Researcher: The target is the ATP-dependent Clp protease adapter protein ClpS: MTSSSTQSQEKQKVRTATPWSVIVYDDPVNLMAYVTMVLIKIFGYNKSKAETLMLEIHNAGKSIVWAGEKEKAELYVQQLHSYQLQASLEKAD

The starting nanobody, numbered sequentially along its chain, is: QLQLVESGGGLVQAGGSMRLSCAASRNVIDYSVGWHRQAPGKQRELVAKIFRSSTFYADSVKGRFTISRDNTKNTVYLQMNSLKVEDTAVYYCAAVTVNSLEQYWGQGTQVTVSS

This is the structural model for those sequences.
């Protein structure tokens, strides 16, 4: 009884959470290799994923590089800024 | 290690001009050098950066601020024109090695723009 109700409420809470997107924008200063290295360092991505995101930033002007909870997204934006990348936080969907 | 020392801050009237200097202890040609600022109660933000001949400016300062570098003096400058009260902040010089992502920060210089 109580165990079943608790799981139901927690599933509903999780489904109503809205994740936040961390967006990185292209700029004329950043070398493509530099952006790739920063994405690996901050997010722990493998080179292939980081290069895919870097190419999206370069070709489309921006890319969502991470999504999740607001507090962690805010931390990632500050880390990206410390490496002199242009980044912002947007509510996903 | 690389040391960065900012200078040139102070009090200035709105509409005025000021030049900040960031003196490096050695050549910074292989660094991305940027100016960041932090106003009271706000998060630090990137204002401008320079790597070799490429420059970037935050939208809030485009057309008013100019970043430049003198490699013979190991110094990066921020020329700030048409200053506004909202430009009041501590300005920090920062350098990042583009090959290894090591970060170096100055101590900051206060800029106060009075109306």
């Amino acid at each position: 009884m109580t165990s079943s109700s608790t799981q139901s409420q927690e599933k509903q809470k999780v489904r109503t959470a809205t994740p936040w997107s961390v967006i990185v924008y292209d700029d004329p200063v950043n070398l493509m290799a530099y952006v790739t290295m920063v994405l690996i360092k901050i997010f722990g991505y493998n080179k292939s994923k980081a290069e895919t995101l870097m190419l999206e930033i370069h070709n489309a002007g921006k890319s969502i590089v991470w999504a999740g909870e607001k507090e962690k997204a805010e931390l990632y934006v500050q880390q990206l800024h410390s490496y002199q990348l242009q980044a912002s936080l947007e509510k996903a969907d | 290690q690389l040391q960065l020392v900012e200078s040139g801050g102070g009090l200035v009237q709105a509409g005025g001009s000021m030049r900040l200097s960031c003196a490096a202890s050695r050549n910074v040609i292989d660094y991305s050098v940027g100016w960041h600022r932090q106003a009271p109660g706000k998060q630090r933000e990137l204002v401008a950066k320079i790597f070799r001949s490429s420059t970037f400016y935050a939208d809030s300062v485009k057309g008013r601020f100019t970043i430049s570098r003198d490699n013979t003096k190991n110094t990066v400058y921020l020329q700030m024109n048409s200053l506004k009260v909202e430009d009041t902040a501590v300005y920090y010089c920062a350098a990042v090695t583009v090959n290894s992502l090591e970060q170096y920060w100055g101590q900051g210089t206060q800029v106060t723009v009075s109306s």

Modeller: Every structure and effect on binding here is computed rather than measured.

Researcher: I need a binder at least as good as the start. Does the candidate with F56S and T97N clear that bar?

Modeller: Yes, it is predicted to surpass it, and becomes the reference that further edits build on. In CDR2, F56 lies against target D27 and Q86, whereas serine hydrogen-bonds to Q86. In CDR3, T97 grazes target Y34, and asparagine has no steady partner. Binder K49 also gains contact with target Q84, and binder Q103 a hydrogen bond to the target's S82 backbone. The added polar bonds may help, but neither edit can be credited alone.

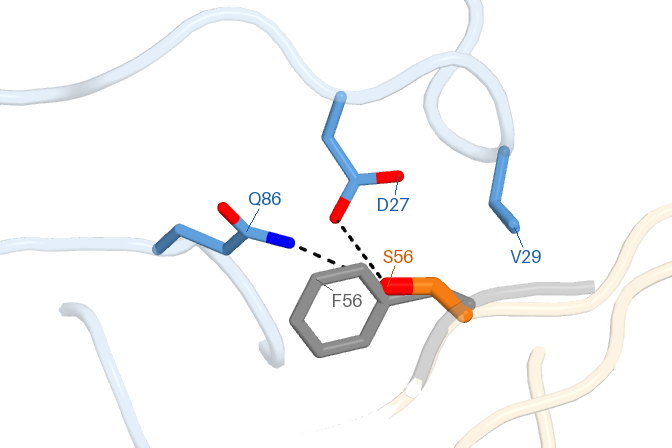
F56S beside target D27, V29 and Q86, with the old side chain gray, the new one orange and target residues blue. These views use one predicted model apiece and draw its polar contacts as dashes; the text goes by what most predictions agree on, which may be fewer bonds.

Researcher: Are S32D and V33L, in CDR1, favourable for binding?

Modeller: No, the prediction is strongly unfavourable. Binder S32 hydrogen-bonds to target Q84 through both backbone and side chain, while V33 only brushes it. The candidate cannot be placed reliably, so its contacts are unknown, though a charged aspartate may fit poorly there.

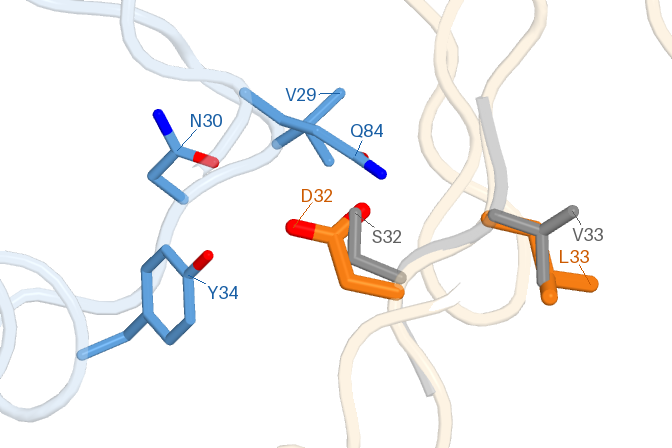
S32D and V33L overlaid on the reference pose, with target V29, N30, Y34 and Q84.

Researcher: Do V33Y, G34R and S56D make the binder stickier?

Modeller: No, it is predicted to be far less sticky, with no dependable binding arrangement. Binder V33 and G34 skim target Q84, and S56 bonds to target Q86. Tyrosine and arginine may overcrowd CDR1, and aspartate could repel the nearby target D27.

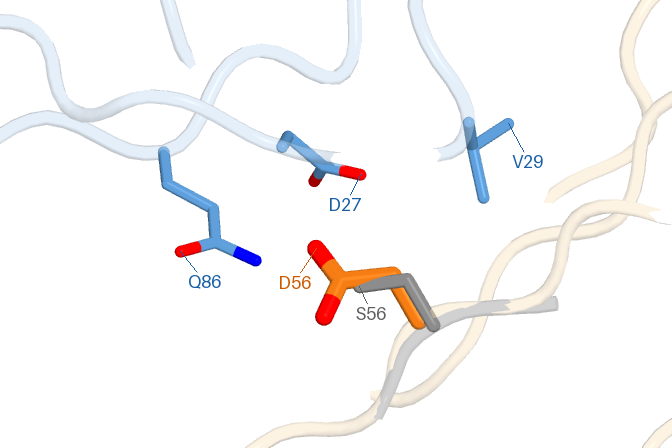
S56D overlaid on the reference pose, with target D27, V29 and Q86.

Researcher: Judge the candidate with S54R and S56F, both in CDR2: does binding drop?

Modeller: No, predicted binding climbs, and this becomes the reference. Arginine rests on target V29 as serine does. The returning phenylalanine trades the hydrogen bond to target Q86 for packing against D27 and Q86, while binder K49 stops packing against target Q84. Since this reverses an edit from an improved candidate, arginine may be the useful part, but the contacts don't settle it.

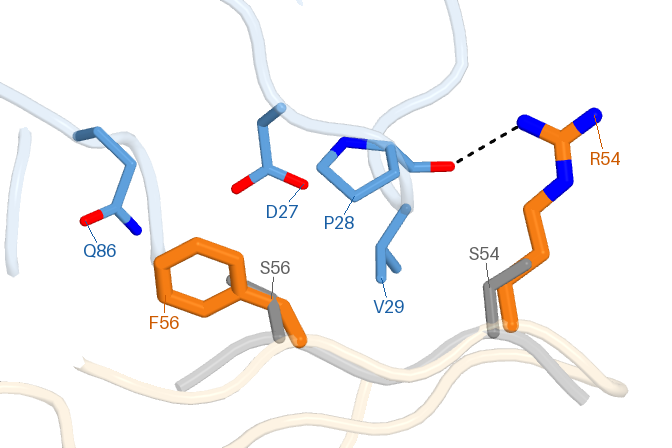
S56F and S54R with target D27, P28, V29 and Q86.

Researcher: Does the candidate with F51M, V98A and L101Y retain, exceed or fall short of the reference's binding?

Modeller: It falls far short in the prediction. In CDR2, F51 leans on target L31, whereas methionine merely brushes target V29. In CDR3, alanine loses valine's contact with target Y34. Binder L101 sits against Y34, M37, V38 and K41 on a target helix, and tyrosine keeps these except V38. Each edit gives up some hydrophobic contact, which probably adds up.

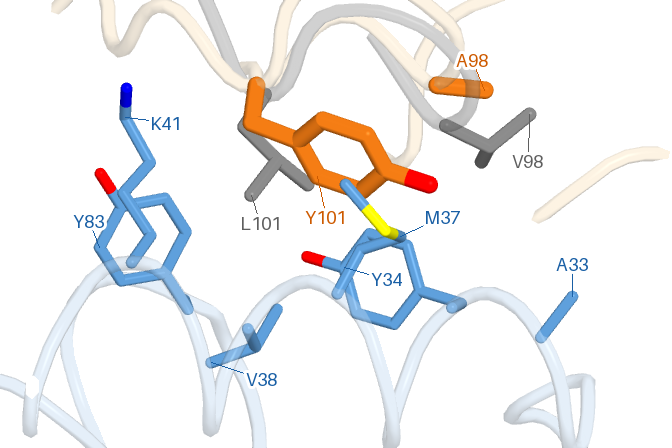
L101Y and V98A with target A33, Y34, M37, V38, K41 and Y83.

Researcher: Is the candidate with R54A, L101G and Q103L at least as good as the reference?

Modeller: No, it is predicted to fall short. Alanine still meets target V29, but glycine leaves only glancing contact with the helix. Leucine at CDR3 position 103 touches target S82 but loses glutamine's hydrogen bonds to it and the contact with target Y83. Binder V98 also leaves target Y34, though binder K49 regains packing on target Q84. A looser CDR3 is the likely cost.

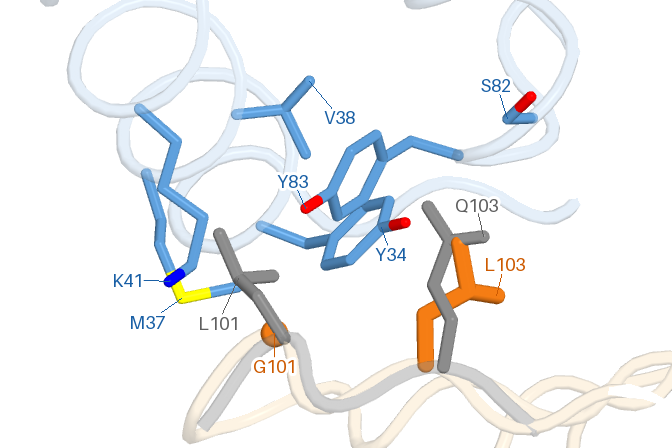
L101G and Q103L with target Y34, M37, V38, K41, S82 and Y83.

Researcher: Would V33Q, K49M and F51I be a favourable change?

Modeller: No, it is computed to be highly unfavourable, and the binder has no trustworthy placement. In the reference, CDR2's K49 forms a salt bridge with target D27 and hydrogen-bonds to target N30 and the Q84 backbone. Methionine cannot replace those bonds, making it a plausible cause, although the edits near target Q84 and L31 may contribute.

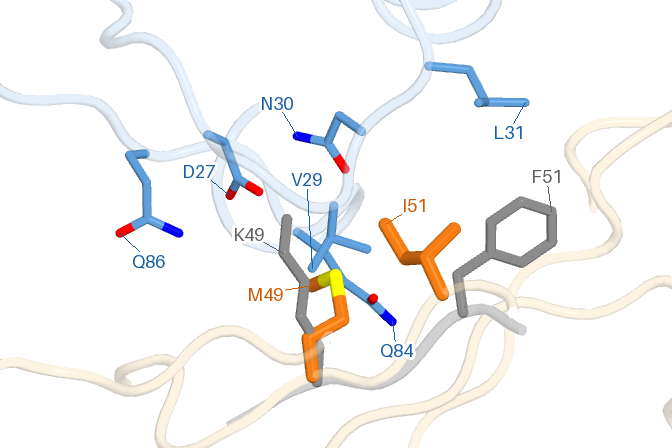
K49M and F51I overlaid on the reference pose, with target D27, V29, N30, L31, Q84 and Q86.

Researcher: Is the binder stickier with F56V and N97Y?

Modeller: No, it is modelled as much less sticky. Binder F56 covers target D27 and Q86, while N97 only skims target Y34. Valine offers less surface and tyrosine needs more room, but without a reliable model of this complex the cause stays open.

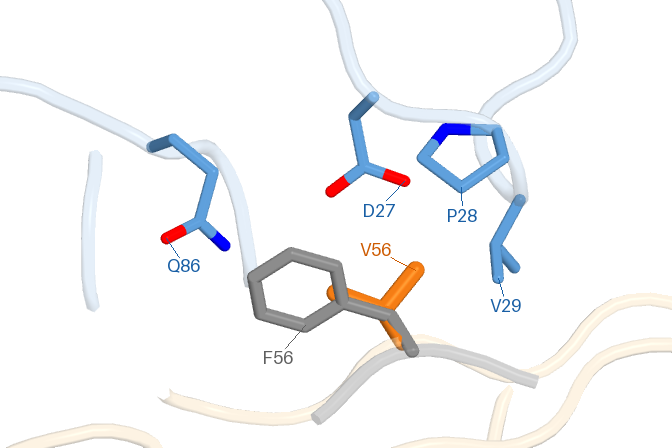
F56V overlaid on the reference pose, with target D27, P28, V29 and Q86.

Researcher: Judge S32I, F51Y and F56S together: does binding drop?

Modeller: No, it climbs in the prediction, and these edits join the reference. Isoleucine keeps the backbone hydrogen bond to target Q84 and exchanges serine's side-chain bond for packing against target V29, Y34 and Q84. Tyrosine stays on target L31, and S56 touches target D27. In the framework, H36 gains a hydrogen bond to target Q84 and L46 reaches target H81 and L85, while Q43 loses its bond to target Q78. Isoleucine plausibly suits its partly hydrophobic surroundings, though its contribution isn't isolated.

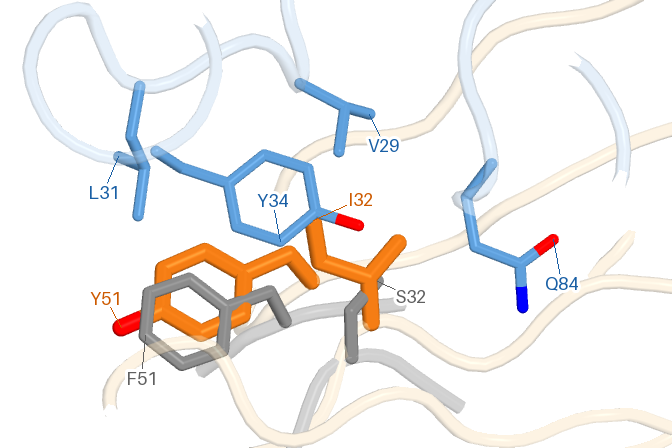
S32I and F51Y with target V29, L31, Y34 and Q84.

Researcher: Determine whether I32W with L101I retains, exceeds or falls short of the reference's binding.

Modeller: Its predicted binding falls far short. Tryptophan meets the same residues as I32 but loses the backbone bond to target Q84, and I101 no longer reaches target V38. Binder L46, K49 and R54 also lose contact with target H81, V29 and P28, respectively. Both replacements are hydrophobic, so shape seems to matter, with the large ring perhaps nudging the binder out of position.

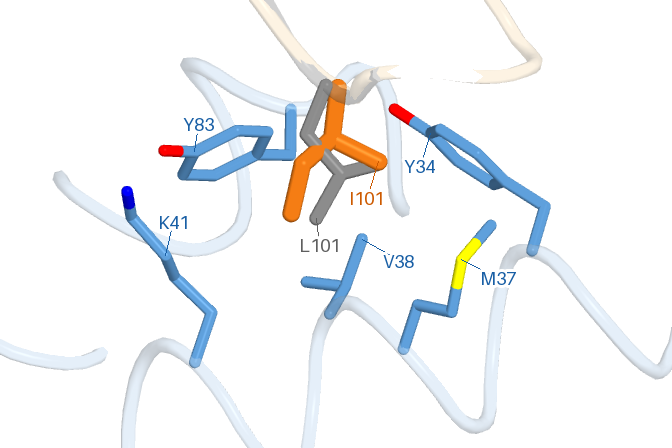
L101I with target Y34, M37, V38, K41 and Y83.

Researcher: Does the candidate with G34I and N99R clear the bar set by the reference?

Modeller: No, it is predicted to miss by a wide margin. CDR3 position 99 only grazes target M37 with either side chain. Isoleucine presses on target Q84, which glycine hardly meets, but binder I32 loses its bond and packing there, along with its contact with target V29. A side chain at 34 appears to displace a more useful neighbour.

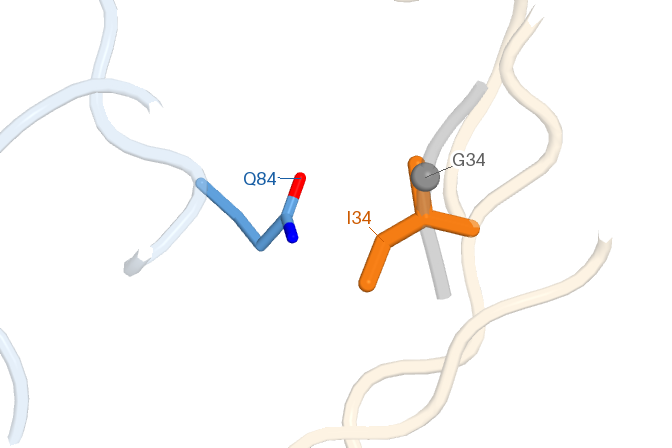
G34I with target Q84.

Researcher: Are G34K, Y51S and N99Q favourable?

Modeller: No, the computed effect is very unfavourable, and no reliable pose emerges. Lysine may crowd target Q84 where glycine leaves room, and serine removes the ring that rests on target L31. Binder N99 has little contact to lose, so its edit seems a less likely cause.

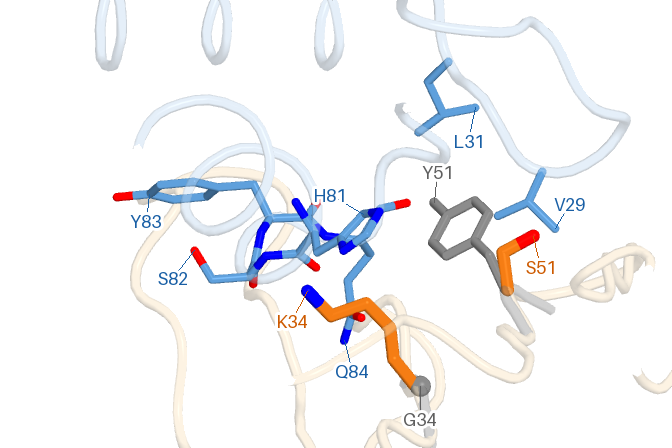
Y51S and G34K overlaid on the reference pose, with target V29, L31, H81, S82, Y83 and Q84.

Researcher: Do I32P and V33G make it stickier?

Modeller: No, it is expected to be far less sticky, and its placement is uncertain. Proline lacks a backbone NH and restricts the chain, which could disrupt the bond from binder I32 to target Q84. Binder V33 makes little contact, but glycine there might loosen CDR1.

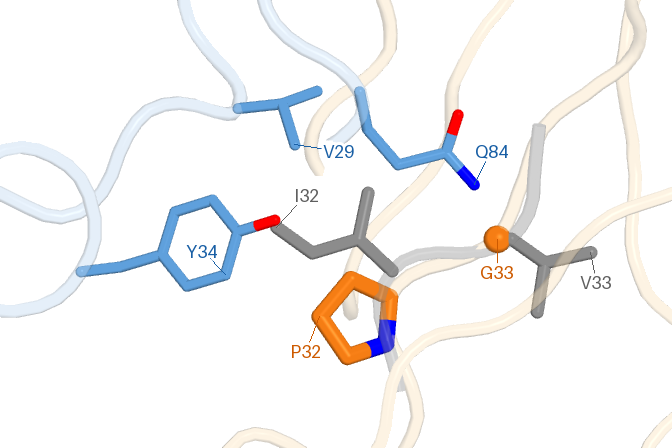
I32P and V33G overlaid on the reference pose, with target V29, Y34 and Q84.

Researcher: Judge K49Q with Q103T: does binding drop?

Modeller: Yes, predicted binding drops. Glutamine at 49 keeps the bond to the target's Q84 backbone and adds one to Q86, but loses the D27 salt bridge and the N30 bond. Threonine only brushes target S82 and Y83, which Q103 engages closely. Binder Y51 and V98 also leave target L31, and new framework contacts with target H81 and E74 apparently don't compensate. Lost charge and shorter reach could both matter.

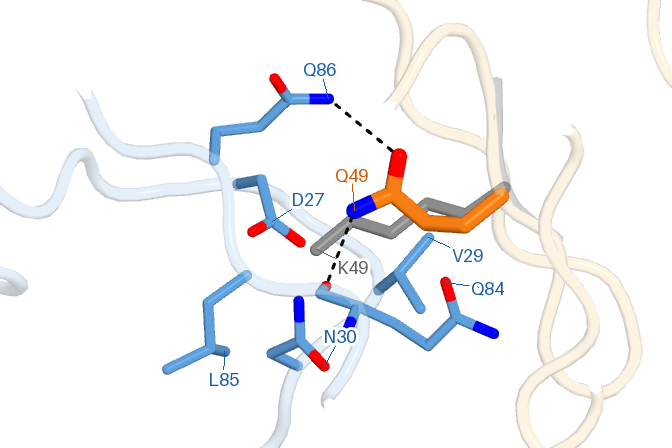
K49Q with target D27, V29, N30, Q84, L85 and Q86.

Researcher: With R54S and L101G, does binding match, exceed or fall short of the reference?

Modeller: It is predicted to fall short. Serine keeps arginine's contact with target V29 but not P28. Glycine gives up leucine's close fit against the target helix and Y83, and binder Q103 loses its bond to the target's S82 backbone. Uncovering that hydrophobic patch is probably the larger cost.

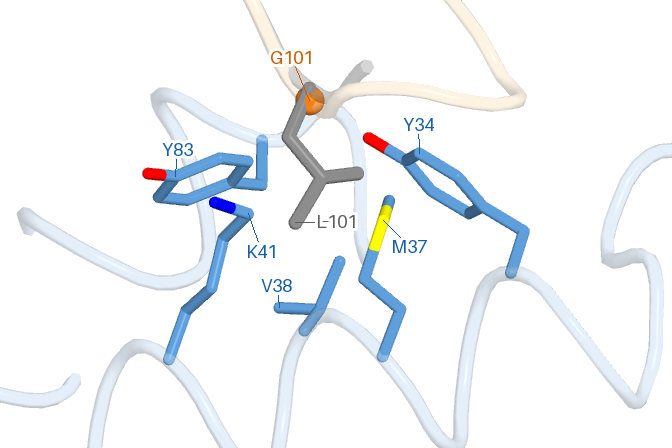
L101G with target Y34, M37, V38, K41 and Y83.

Researcher: I need at least the reference's binding. Does V33I with Y51L deliver that?

Modeller: Yes, it roughly matches it in the prediction, so the reference stays. Isoleucine skims target Q84 as valine does, and leucine takes over tyrosine's contact with target L31, suggesting that a ring isn't essential there. Binder I32 loses target V29, while the framework gains hydrogen bonds to target Q78 and Q86.

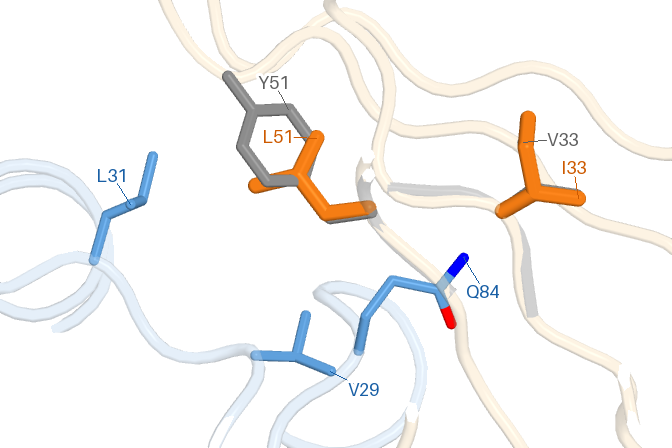
Y51L and V33I with target V29, L31 and Q84.

Researcher: Is R54Y with Q103M a favourable change?

Modeller: It is predicted to be about neutral, and isn't carried forward. Tyrosine lies on target P28 and V29 as arginine does. Methionine loses glutamine's hydrogen bonds but stays against target S82 and Y83. Unless the edits offset each other, reach and packing seem to matter more here than charge or polar bonds.

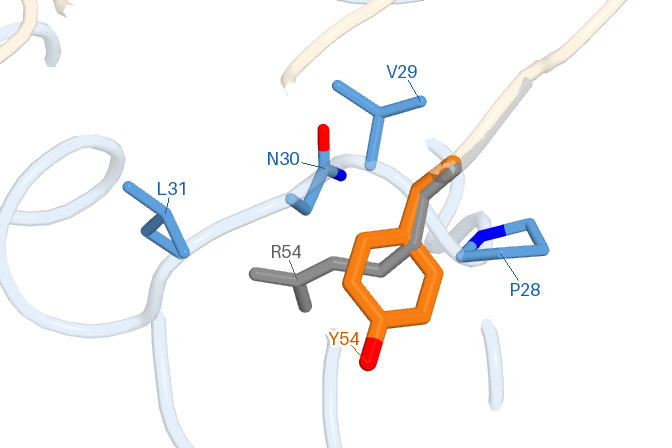
R54Y with target P28, V29, N30 and L31.

Researcher: Do V96Y and L101G make the binder stickier?

Modeller: No, it is predicted to be much less sticky, with no credible placement. In CDR3, V96 nestles against target Y34, Y83 and Q84, where tyrosine may not fit, and glycine again removes the side chain covering the helix. Other L101G candidates keep a pose and lose less, which suggests that V96Y adds harm.

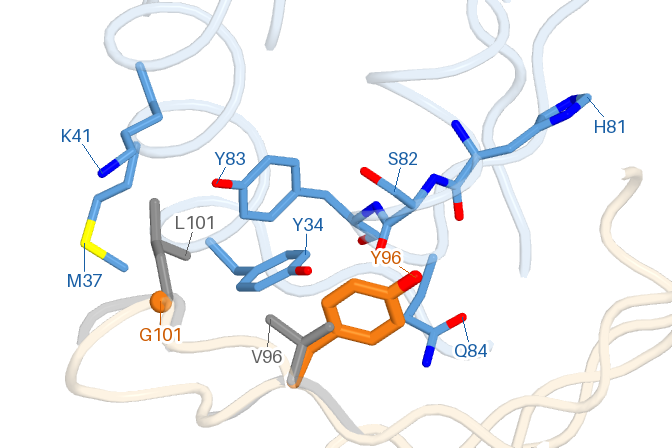
V96Y and L101G overlaid on the reference pose, with target Y34, M37, K41, H81, S82, Y83 and Q84.

Researcher: Which design is best overall?

Modeller: The reference carrying S32I, F51Y, S54R, F56S and T97N. It is predicted to bind far better than the start, with a confidently modelled interface. Its sequence is: QLQLVESGGGLVQAGGSMRLSCAASRNVIDYIVGWHRQAPGKQRELVAKIYRSRTSYADSVKGRFTISRDNTKNTVYLQMNSLKVEDTAVYYCAAVNVNSLEQYWGQGTQVTVSS

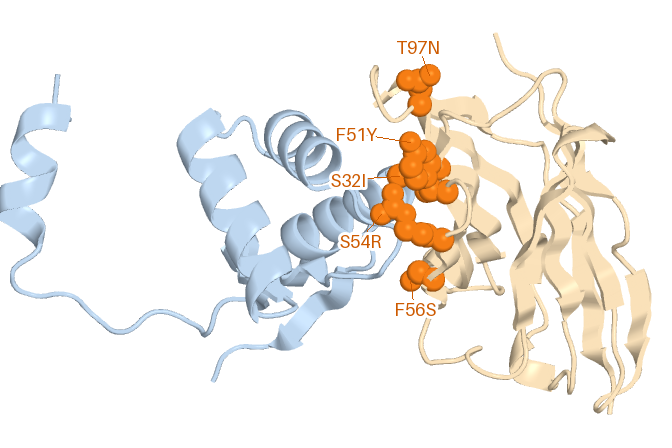
The whole final complex, with the target pale blue, the binder pale orange and side chains that differ from the start as orange spheres.

Researcher: What does this target want from a binder?

Modeller: The predictions favour well-fitted hydrophobic side chains around a polar anchor, though every candidate combines edits, so individual roles are inferred. The anchor is binder K49, bonding to target D27, N30 and Q84. Binder I32 adds packing while keeping a backbone bond to target Q84, which binder H36, L46 and A94 also engage. Binder V96 meets target Y34 and Y83, and binder L101 covers the target helix from Y34 to K41.

There is more freedom elsewhere on the binder. Position 51 accepts an aromatic residue or leucine against target L31, 54 arginine or tyrosine over target P28 and V29, and 103 glutamine or methionine against target S82 and Y83. Both serine and phenylalanine at 56 appear in improved candidates.

The predictions argue against adding bulk at binder G34 or V96, putting aspartate, proline or tryptophan at 32, removing the charge at 49, or swapping L101 for glycine, tyrosine or even isoleucine.